Engineer: The target is chorismate mutase from Bacillota.

Target sequence: MELDKARTEINKIDKEIVRLLEKRFNIVNEIGNYKRKQGLSIYDETREKQVVESCISYLENKEYSKFIDDIYFQIMKCSKDIQQEG

Starting minibinder: NGSPEAIQFEIDRRFFYRLLDQYIEYLKAFLREGIPPELEDEARRYIRRAQEAVKLADNPTKEELQEAKDLAAETADVLNRIDKAMAELAAQ

Analyst: All structures and binding outcomes here are computed predictions, not measurements.

Engineer: The first design makes Phe16→Tyr and Leu19→Ile in the binder's first helix. Phe16 rests against the target's Lys49, and Leu19 against its Glu45 and Phe73. Is the variant predicted to hold the target as well as before?

Analyst: Yes, and even better, so it becomes the running best. Tyr16 keeps Lys49, while Ile19 keeps only Phe73. The binder's Phe15 gains contact with the target's Glu45, and its Tyr23 with the target's Tyr43. The helix may settle more snugly, though neither mutation can take the credit alone.

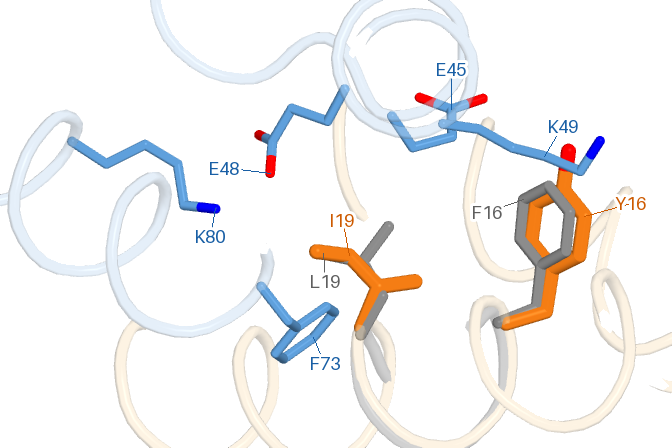
Phe16→Tyr and Leu19→Ile near the target's Glu45, Lys49 and Phe73, with old side chains gray, new ones orange and target residues blue. In every panel, a dashed line is a polar contact in that particular model; the text goes by what most predictions agree on, which may be fewer bonds.

Engineer: Next are Ala76→Gln and Asn80→Asp in the third helix. Both old residues touch the target's Tyr43, and Asn80 also meets Ser41 and hydrogen-bonds to the backbone of Ile42 and Tyr43. Is the binder likely to get stickier?

Analyst: No, likely far less sticky, and both are dropped. No reliable bound arrangement emerges. Aspartate lacks asparagine's hydrogen-bond donor, and glutamine may crowd the target's loop, so either could be responsible.

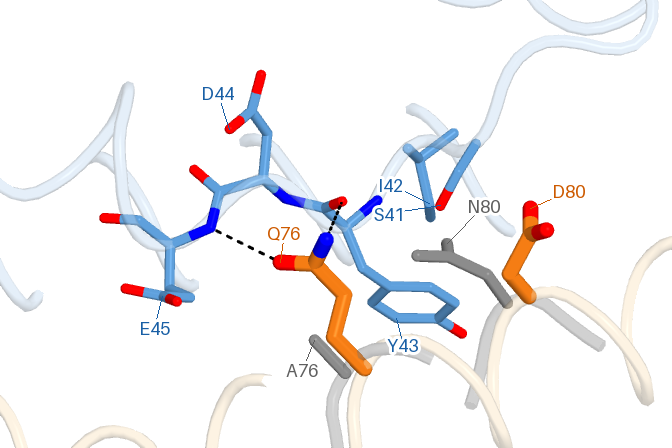
Ala76→Gln and Asn80→Asp by the target's Ser41, Ile42 and Tyr43.

Engineer: Arg18 forms salt bridges with the target's Asp69 and Asp70 and, like Ile19, touches its Phe73. Can a design with Arg18→Glu and Ile19→Leu out-bind the running best?

Analyst: No, it is predicted to fall short. Glu18 still touches Phe73, but loses the bridges and puts negative charge near Asp70, a plausible cost. Leu19 regains Glu45, while the contacts recently gained by the binder's Phe15 and Tyr23 disappear.

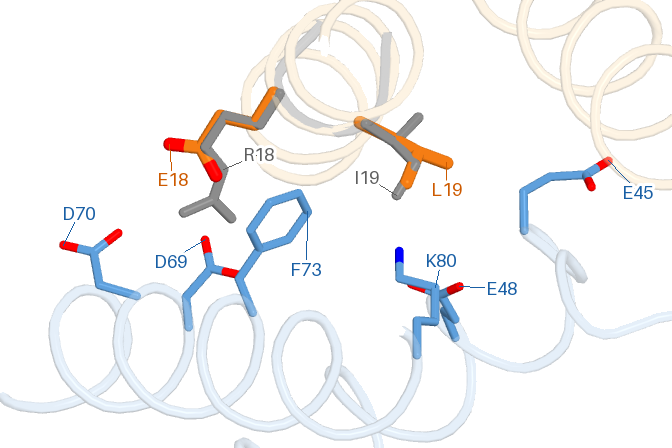
Arg18→Glu and Ile19→Leu near the target's Glu45, Asp69, Asp70 and Phe73.

Engineer: Gln22 lies against the target's Lys77 and hydrogen-bonds to its Lys80. Tyr26 contacts the target's Tyr43 and Lys80 and hydrogen-bonds to Asp81. Suppose Gln22→Glu and Tyr26→Asp were present. Would this be a poorer binder?

Analyst: Yes, a poorer one in the model, so neither stays. Glu22 forms a salt bridge with Lys80 but sits near the target's like-charged Glu48. Asp26 only grazes Tyr43. The new bridge probably cannot repay that repulsion and the missing ring.

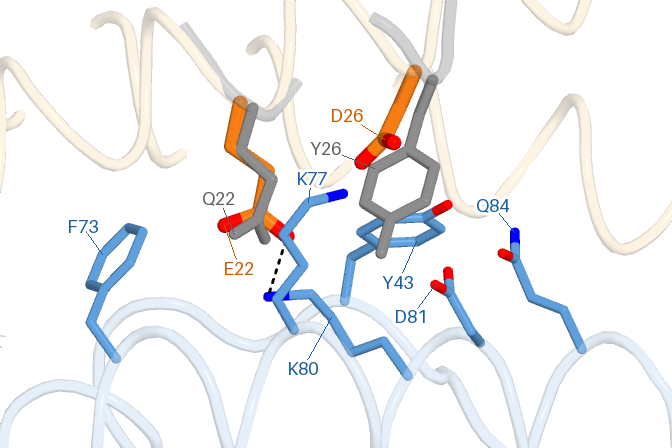
Gln22→Glu and Tyr26→Asp near the target's Tyr43, Lys77, Lys80 and Asp81.

Engineer: The binder's Ile11 just brushes the target's Glu53. Verdict on Ile11→Arg?

Analyst: Predicted to be beneficial, and it joins the running best. Arg11 makes only glancing contact with the target's Glu53, Ile56 and Ser65, which doesn't explain the gain. A positive charge may suit the acidic surroundings.

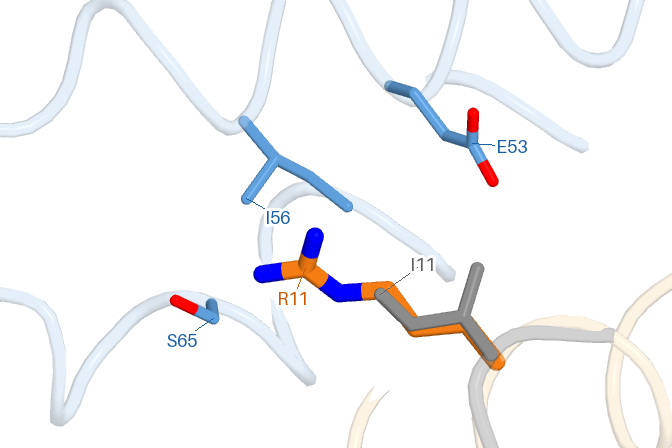
Ile11→Arg near the target's Glu53, Ile56 and Ser65.

Engineer: Neither Lys28, in the first helix, nor Ala87, in the third, touches the target consistently. With Lys28→Gln and Ala87→Lys, does the binder still hold on as well?

Analyst: Yes, about as well by prediction, so the running best stands. Gln28 also lacks a lasting contact. Lys87 leans on the target's Arg36, where added contact and like-charge repulsion may cancel.

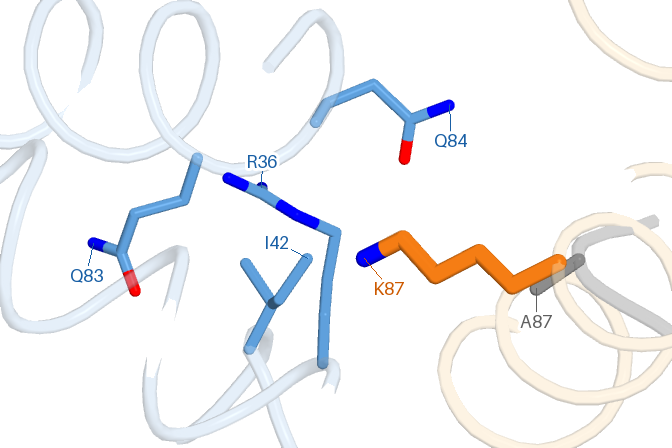
Ala87→Lys near the target's Arg36.

Engineer: Now Gly2→Asn and Arg14→Tyr. Gly2 is in a loop with no persistent target contact. Arg14 forms salt bridges with the target's Asp69 and Asp70 but lies against its positive Lys66. Is the binder likely to get stickier?

Analyst: Yes, likely stickier, and both are carried forward. Tyr14 lies across all three target residues and hydrogen-bonds to Lys66 and Asp70. A neutral, polar ring may suit this patch of mixed charge better than arginine. Asn2 stays off the interface, so Tyr14 is the likelier cause, though it isn't tested alone.

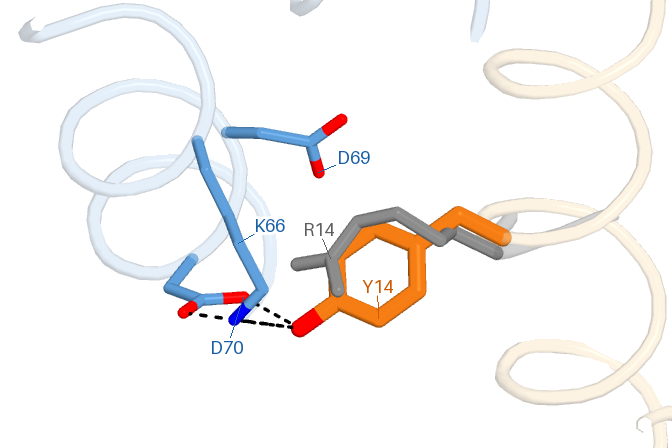
Arg14→Tyr by the target's Lys66, Asp69 and Asp70.

Engineer: Arg18 still bridges to the target's Asp69 and Asp70 and touches Phe73, while the binder's Asp83 skims the target's Ile42 and Tyr43. Can Arg18→Asn with Asp83→Glu out-bind the running best?

Analyst: No, it is predicted to fall far short. Asn18 retains only Phe73, and the binder's Tyr14 loses its hydrogen bond to Lys66. Glu83 reaches Ile42, and the binder's Arg11 gains a salt bridge with Glu53, but these apparently cannot replace what Arg18 supplies.

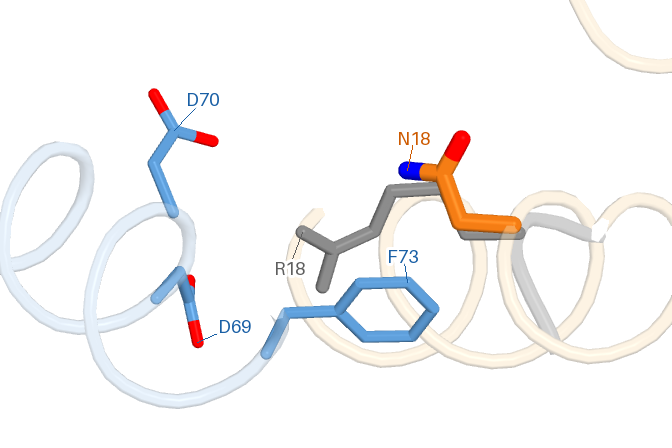
Arg18→Asn by the target's Asp69, Asp70 and Phe73.

Engineer: Tyr26 sits against the target's Tyr43 and Lys80 and hydrogen-bonds to Asp81. The binder's Ala72 hardly reaches the target's Glu45. With Tyr26→Phe and Ala72→Gly, would this be a poorer binder?

Analyst: Yes, it is expected to be poorer. Phe26 touches all three partners but has no hydroxyl for Asp81. Gly72 remains marginal, and glycine tends to destabilize helices. Either could outweigh the gains elsewhere, a backbone hydrogen bond from the binder's Ala73 to Glu45 and a salt bridge from its Asp83 to the target's Arg36.

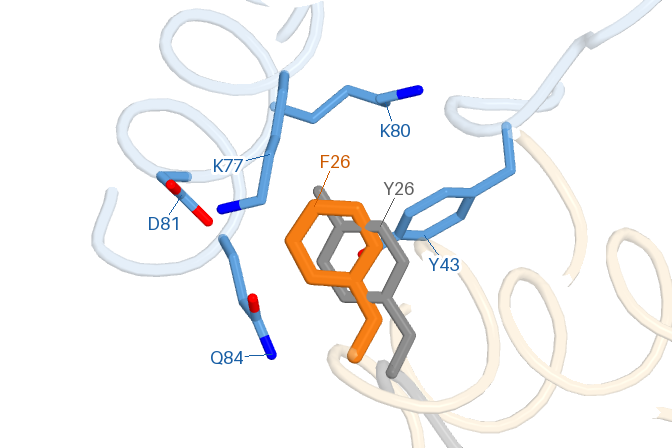
Tyr26→Phe near the target's Tyr43, Lys80 and Asp81.

Engineer: Tyr16 rests on the target's Lys49, and Ile19 on its Phe73. Verdict on Tyr16→His with Ile19→Ala?

Analyst: Strongly detrimental, by prediction. His16 keeps Lys49 and hydrogen-bonds to the target's Glu45. Ala19 touches Glu45 but no longer Phe73, and the binder's Tyr23 slips from Tyr43 to Glu45. Despite some new contacts nearby, losing hydrophobic bulk beside Phe73 is a likely cost.

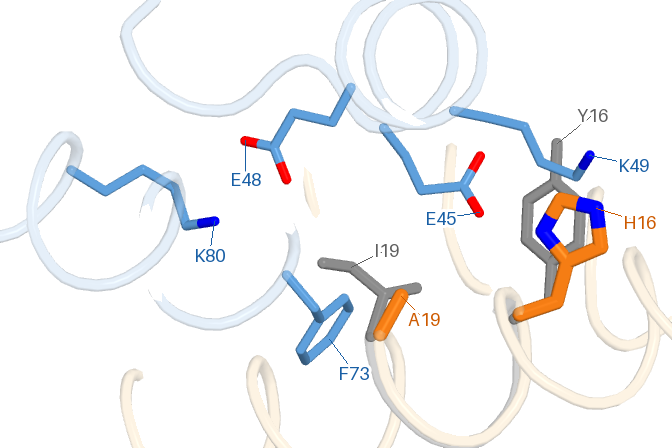
Tyr16→His and Ile19→Ala near the target's Glu45, Lys49 and Phe73.

Engineer: Phe15 nestles among the target's Glu45, Glu48, Lys49 and Phe73, and Ala76 touches its Tyr43. Does a design with Phe15→His and Ala76→Leu hold on as well as before?

Analyst: No, it is predicted to hold on far less well, and the model cannot place it with confidence. Histidine offers less nonpolar surface, and leucine may be too large beside Tyr43. This design cannot separate the two effects.

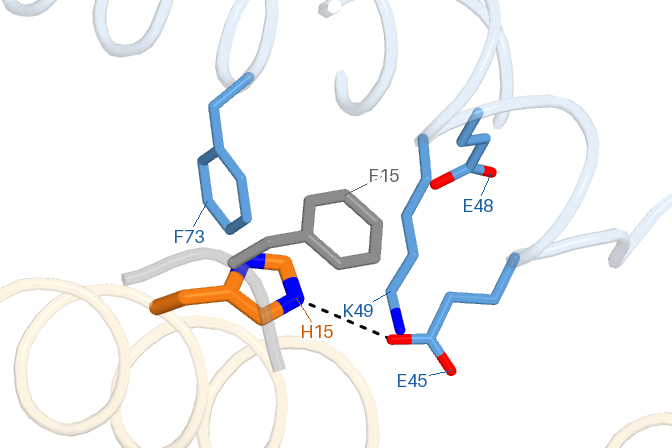
Phe15→His among the target's Glu45, Glu48, Lys49 and Phe73.

Engineer: Asp12 forms a salt bridge with the target's Lys49, though it lies near the like-charged Glu53. Ala72 only grazes the target's Glu45. Are Asp12→Val and Ala72→Arg likely to make the binder stickier?

Analyst: No, likely much less sticky. How it would dock is uncertain, so there are no new contacts to read. Valine cannot form the bridge, and arginine may not fit where alanine does.

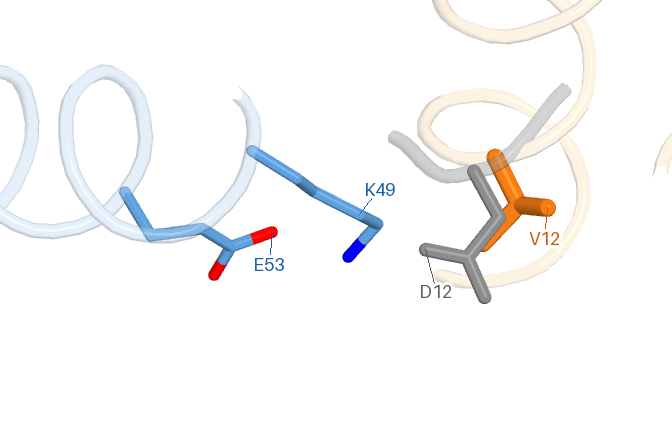
Asp12→Val near the target's Lys49 and Glu53.

Engineer: Tyr14 hydrogen-bonds to the target's Lys66 and Asp70, and the binder's Ala73 lightly touches the target's Glu45. Can Tyr14→Phe with Ala73→Asp out-bind the running best?

Analyst: No, the prediction has it falling short. Phe14 still covers Lys66, Asp69 and Asp70 but loses both hydrogen bonds. Asp73 gains a backbone hydrogen bond to Glu45 while bringing a like charge close to it. The lost hydroxyl and the repulsion may both contribute.

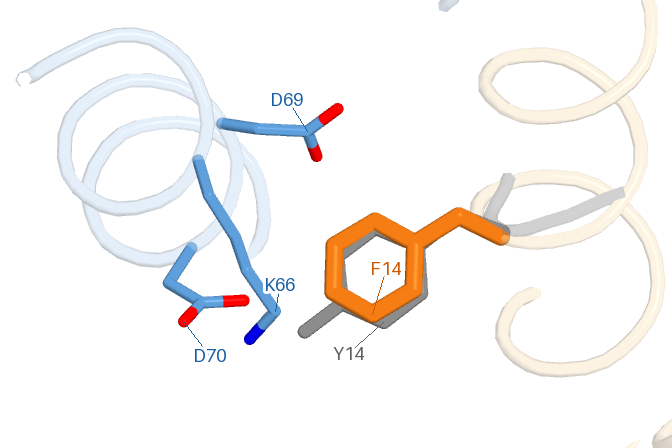
Tyr14→Phe by the target's Lys66, Asp69 and Asp70.

Engineer: Suppose Arg18→His and Tyr26→Arg were present. Arg18 engages the target's Asp69, Asp70 and Phe73, and Tyr26 its Tyr43, Lys80 and Asp81. Would this be a poorer binder?

Analyst: Yes, far poorer in the model. His18 keeps only Phe73 and Arg26 only Tyr43, and the binder's Tyr14 again loses its bond to Lys66. Histidine is shorter than arginine and mostly uncharged, and Arg26 forms no bridge to Asp81, so both sites probably suffer.

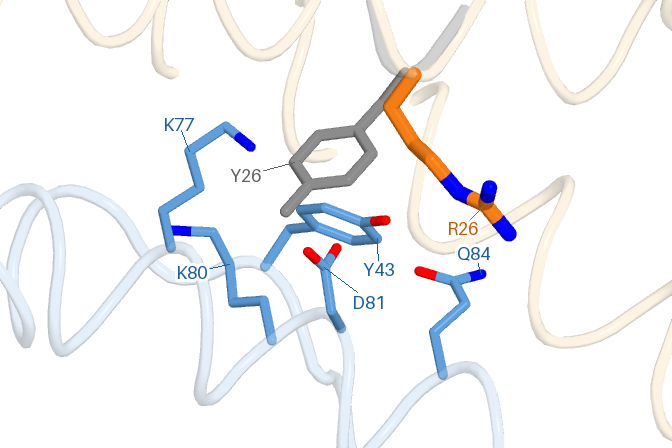
Tyr26→Arg near the target's Tyr43, Lys80 and Asp81.

Engineer: Phe15 contacts the target's Glu45, Glu48, Lys49 and Phe73. Verdict on Phe15→His alone?

Analyst: Predicted to be strongly detrimental. His15 hydrogen-bonds to the Glu45 backbone and keeps Glu48 and Lys49, but loses Phe73. The binder's Gln8 also loses its hydrogen bond to the target's Glu53. This mutation suffices for a large drop, suggesting that the site needs a nonpolar ring. It leaves the effect of the earlier Ala76→Leu unknown.

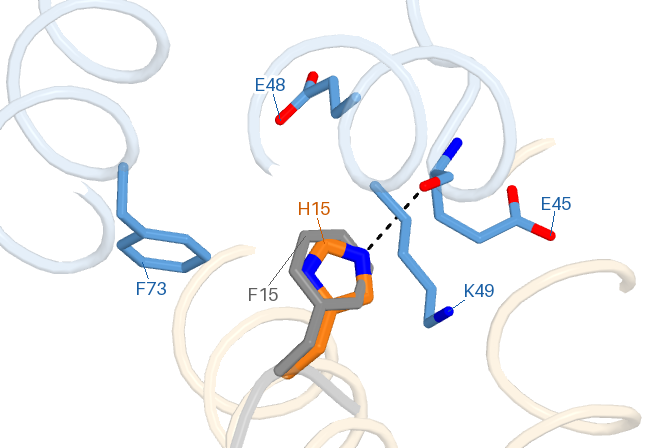
Phe15→His beside the target's Glu45, Glu48, Lys49 and Phe73.

Engineer: Take Phe15→Tyr, at that same site, with Gln22→Leu. Gln22 touches the target's Phe73 and Lys77 and hydrogen-bonds to its Lys80. Does this variant hold on as well as before?

Analyst: No, it is expected to hold on far less well. Tyr15 keeps Glu45, Lys49 and Phe73 and hydrogen-bonds to the Glu45 backbone, but loses Glu48. Leu22 retains only Lys77. A polar group may again be unwelcome at position 15, though the lost bond to Lys80 could matter too.

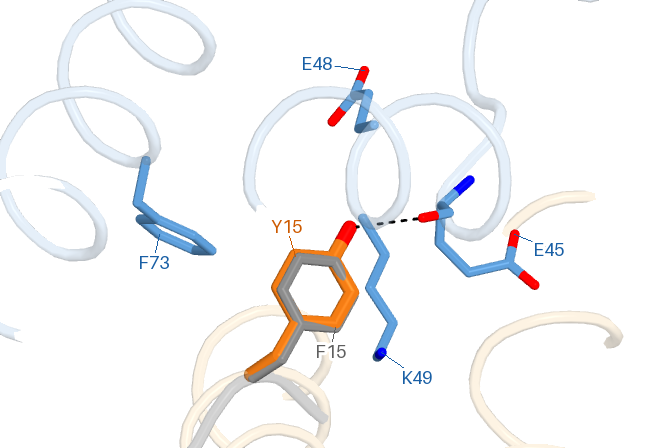
Phe15→Tyr among the target's Glu45, Glu48, Lys49 and Phe73.

Engineer: Which design is best overall?

Analyst: The one carrying Gly2→Asn, Ile11→Arg, Arg14→Tyr, Phe16→Tyr and Leu19→Ile. It is predicted to bind far better than the start, with a confidently modelled interface.

Final sequence: NNSPEAIQFERDRYFYYRILDQYIEYLKAFLREGIPPELEDEARRYIRRAQEAVKLADNPTKEELQEAKDLAAETADVLNRIDKAMAELAAQ

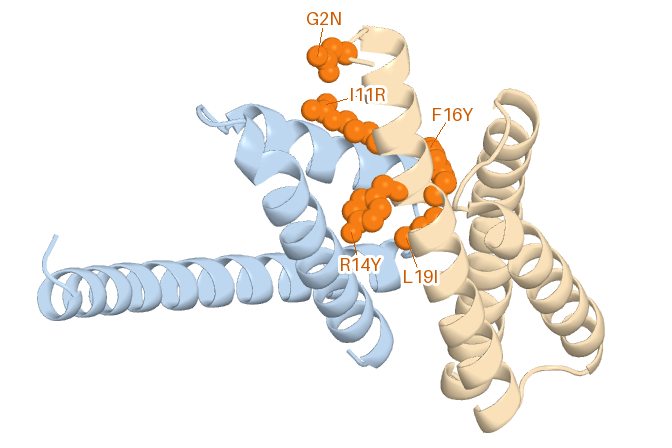
The final complex, with the target pale blue, the binder pale orange and side chains that differ from the start as orange spheres.

Engineer: What does this target want from a binder?

Analyst: The predictions favor a first helix that sets hydrophobic Phe15 and Ile19 against the target's Phe73, with Arg18 bridging to its Asp69 and Asp70. They favor hydrogen-bonding tyrosines at binder position 14, for Lys66 and Asp70, and at 26, for Asp81. The binder's Asp12 and Tyr16 meet Lys49, its Gln22 bonds to Lys80, and arginine is preferred to isoleucine at 11. On the third helix, small Ala76 and the amide of Asn80 fit the target's loop around Tyr43.

They disfavor polar rings at binder position 15, losing the long positive side chain at 18, shrinking 19, removing the tyrosine hydroxyls and adding acids beside the target's acids. Most of this rests on paired mutations, so the firmest single preferences are Phe15 over histidine and Arg11 over isoleucine.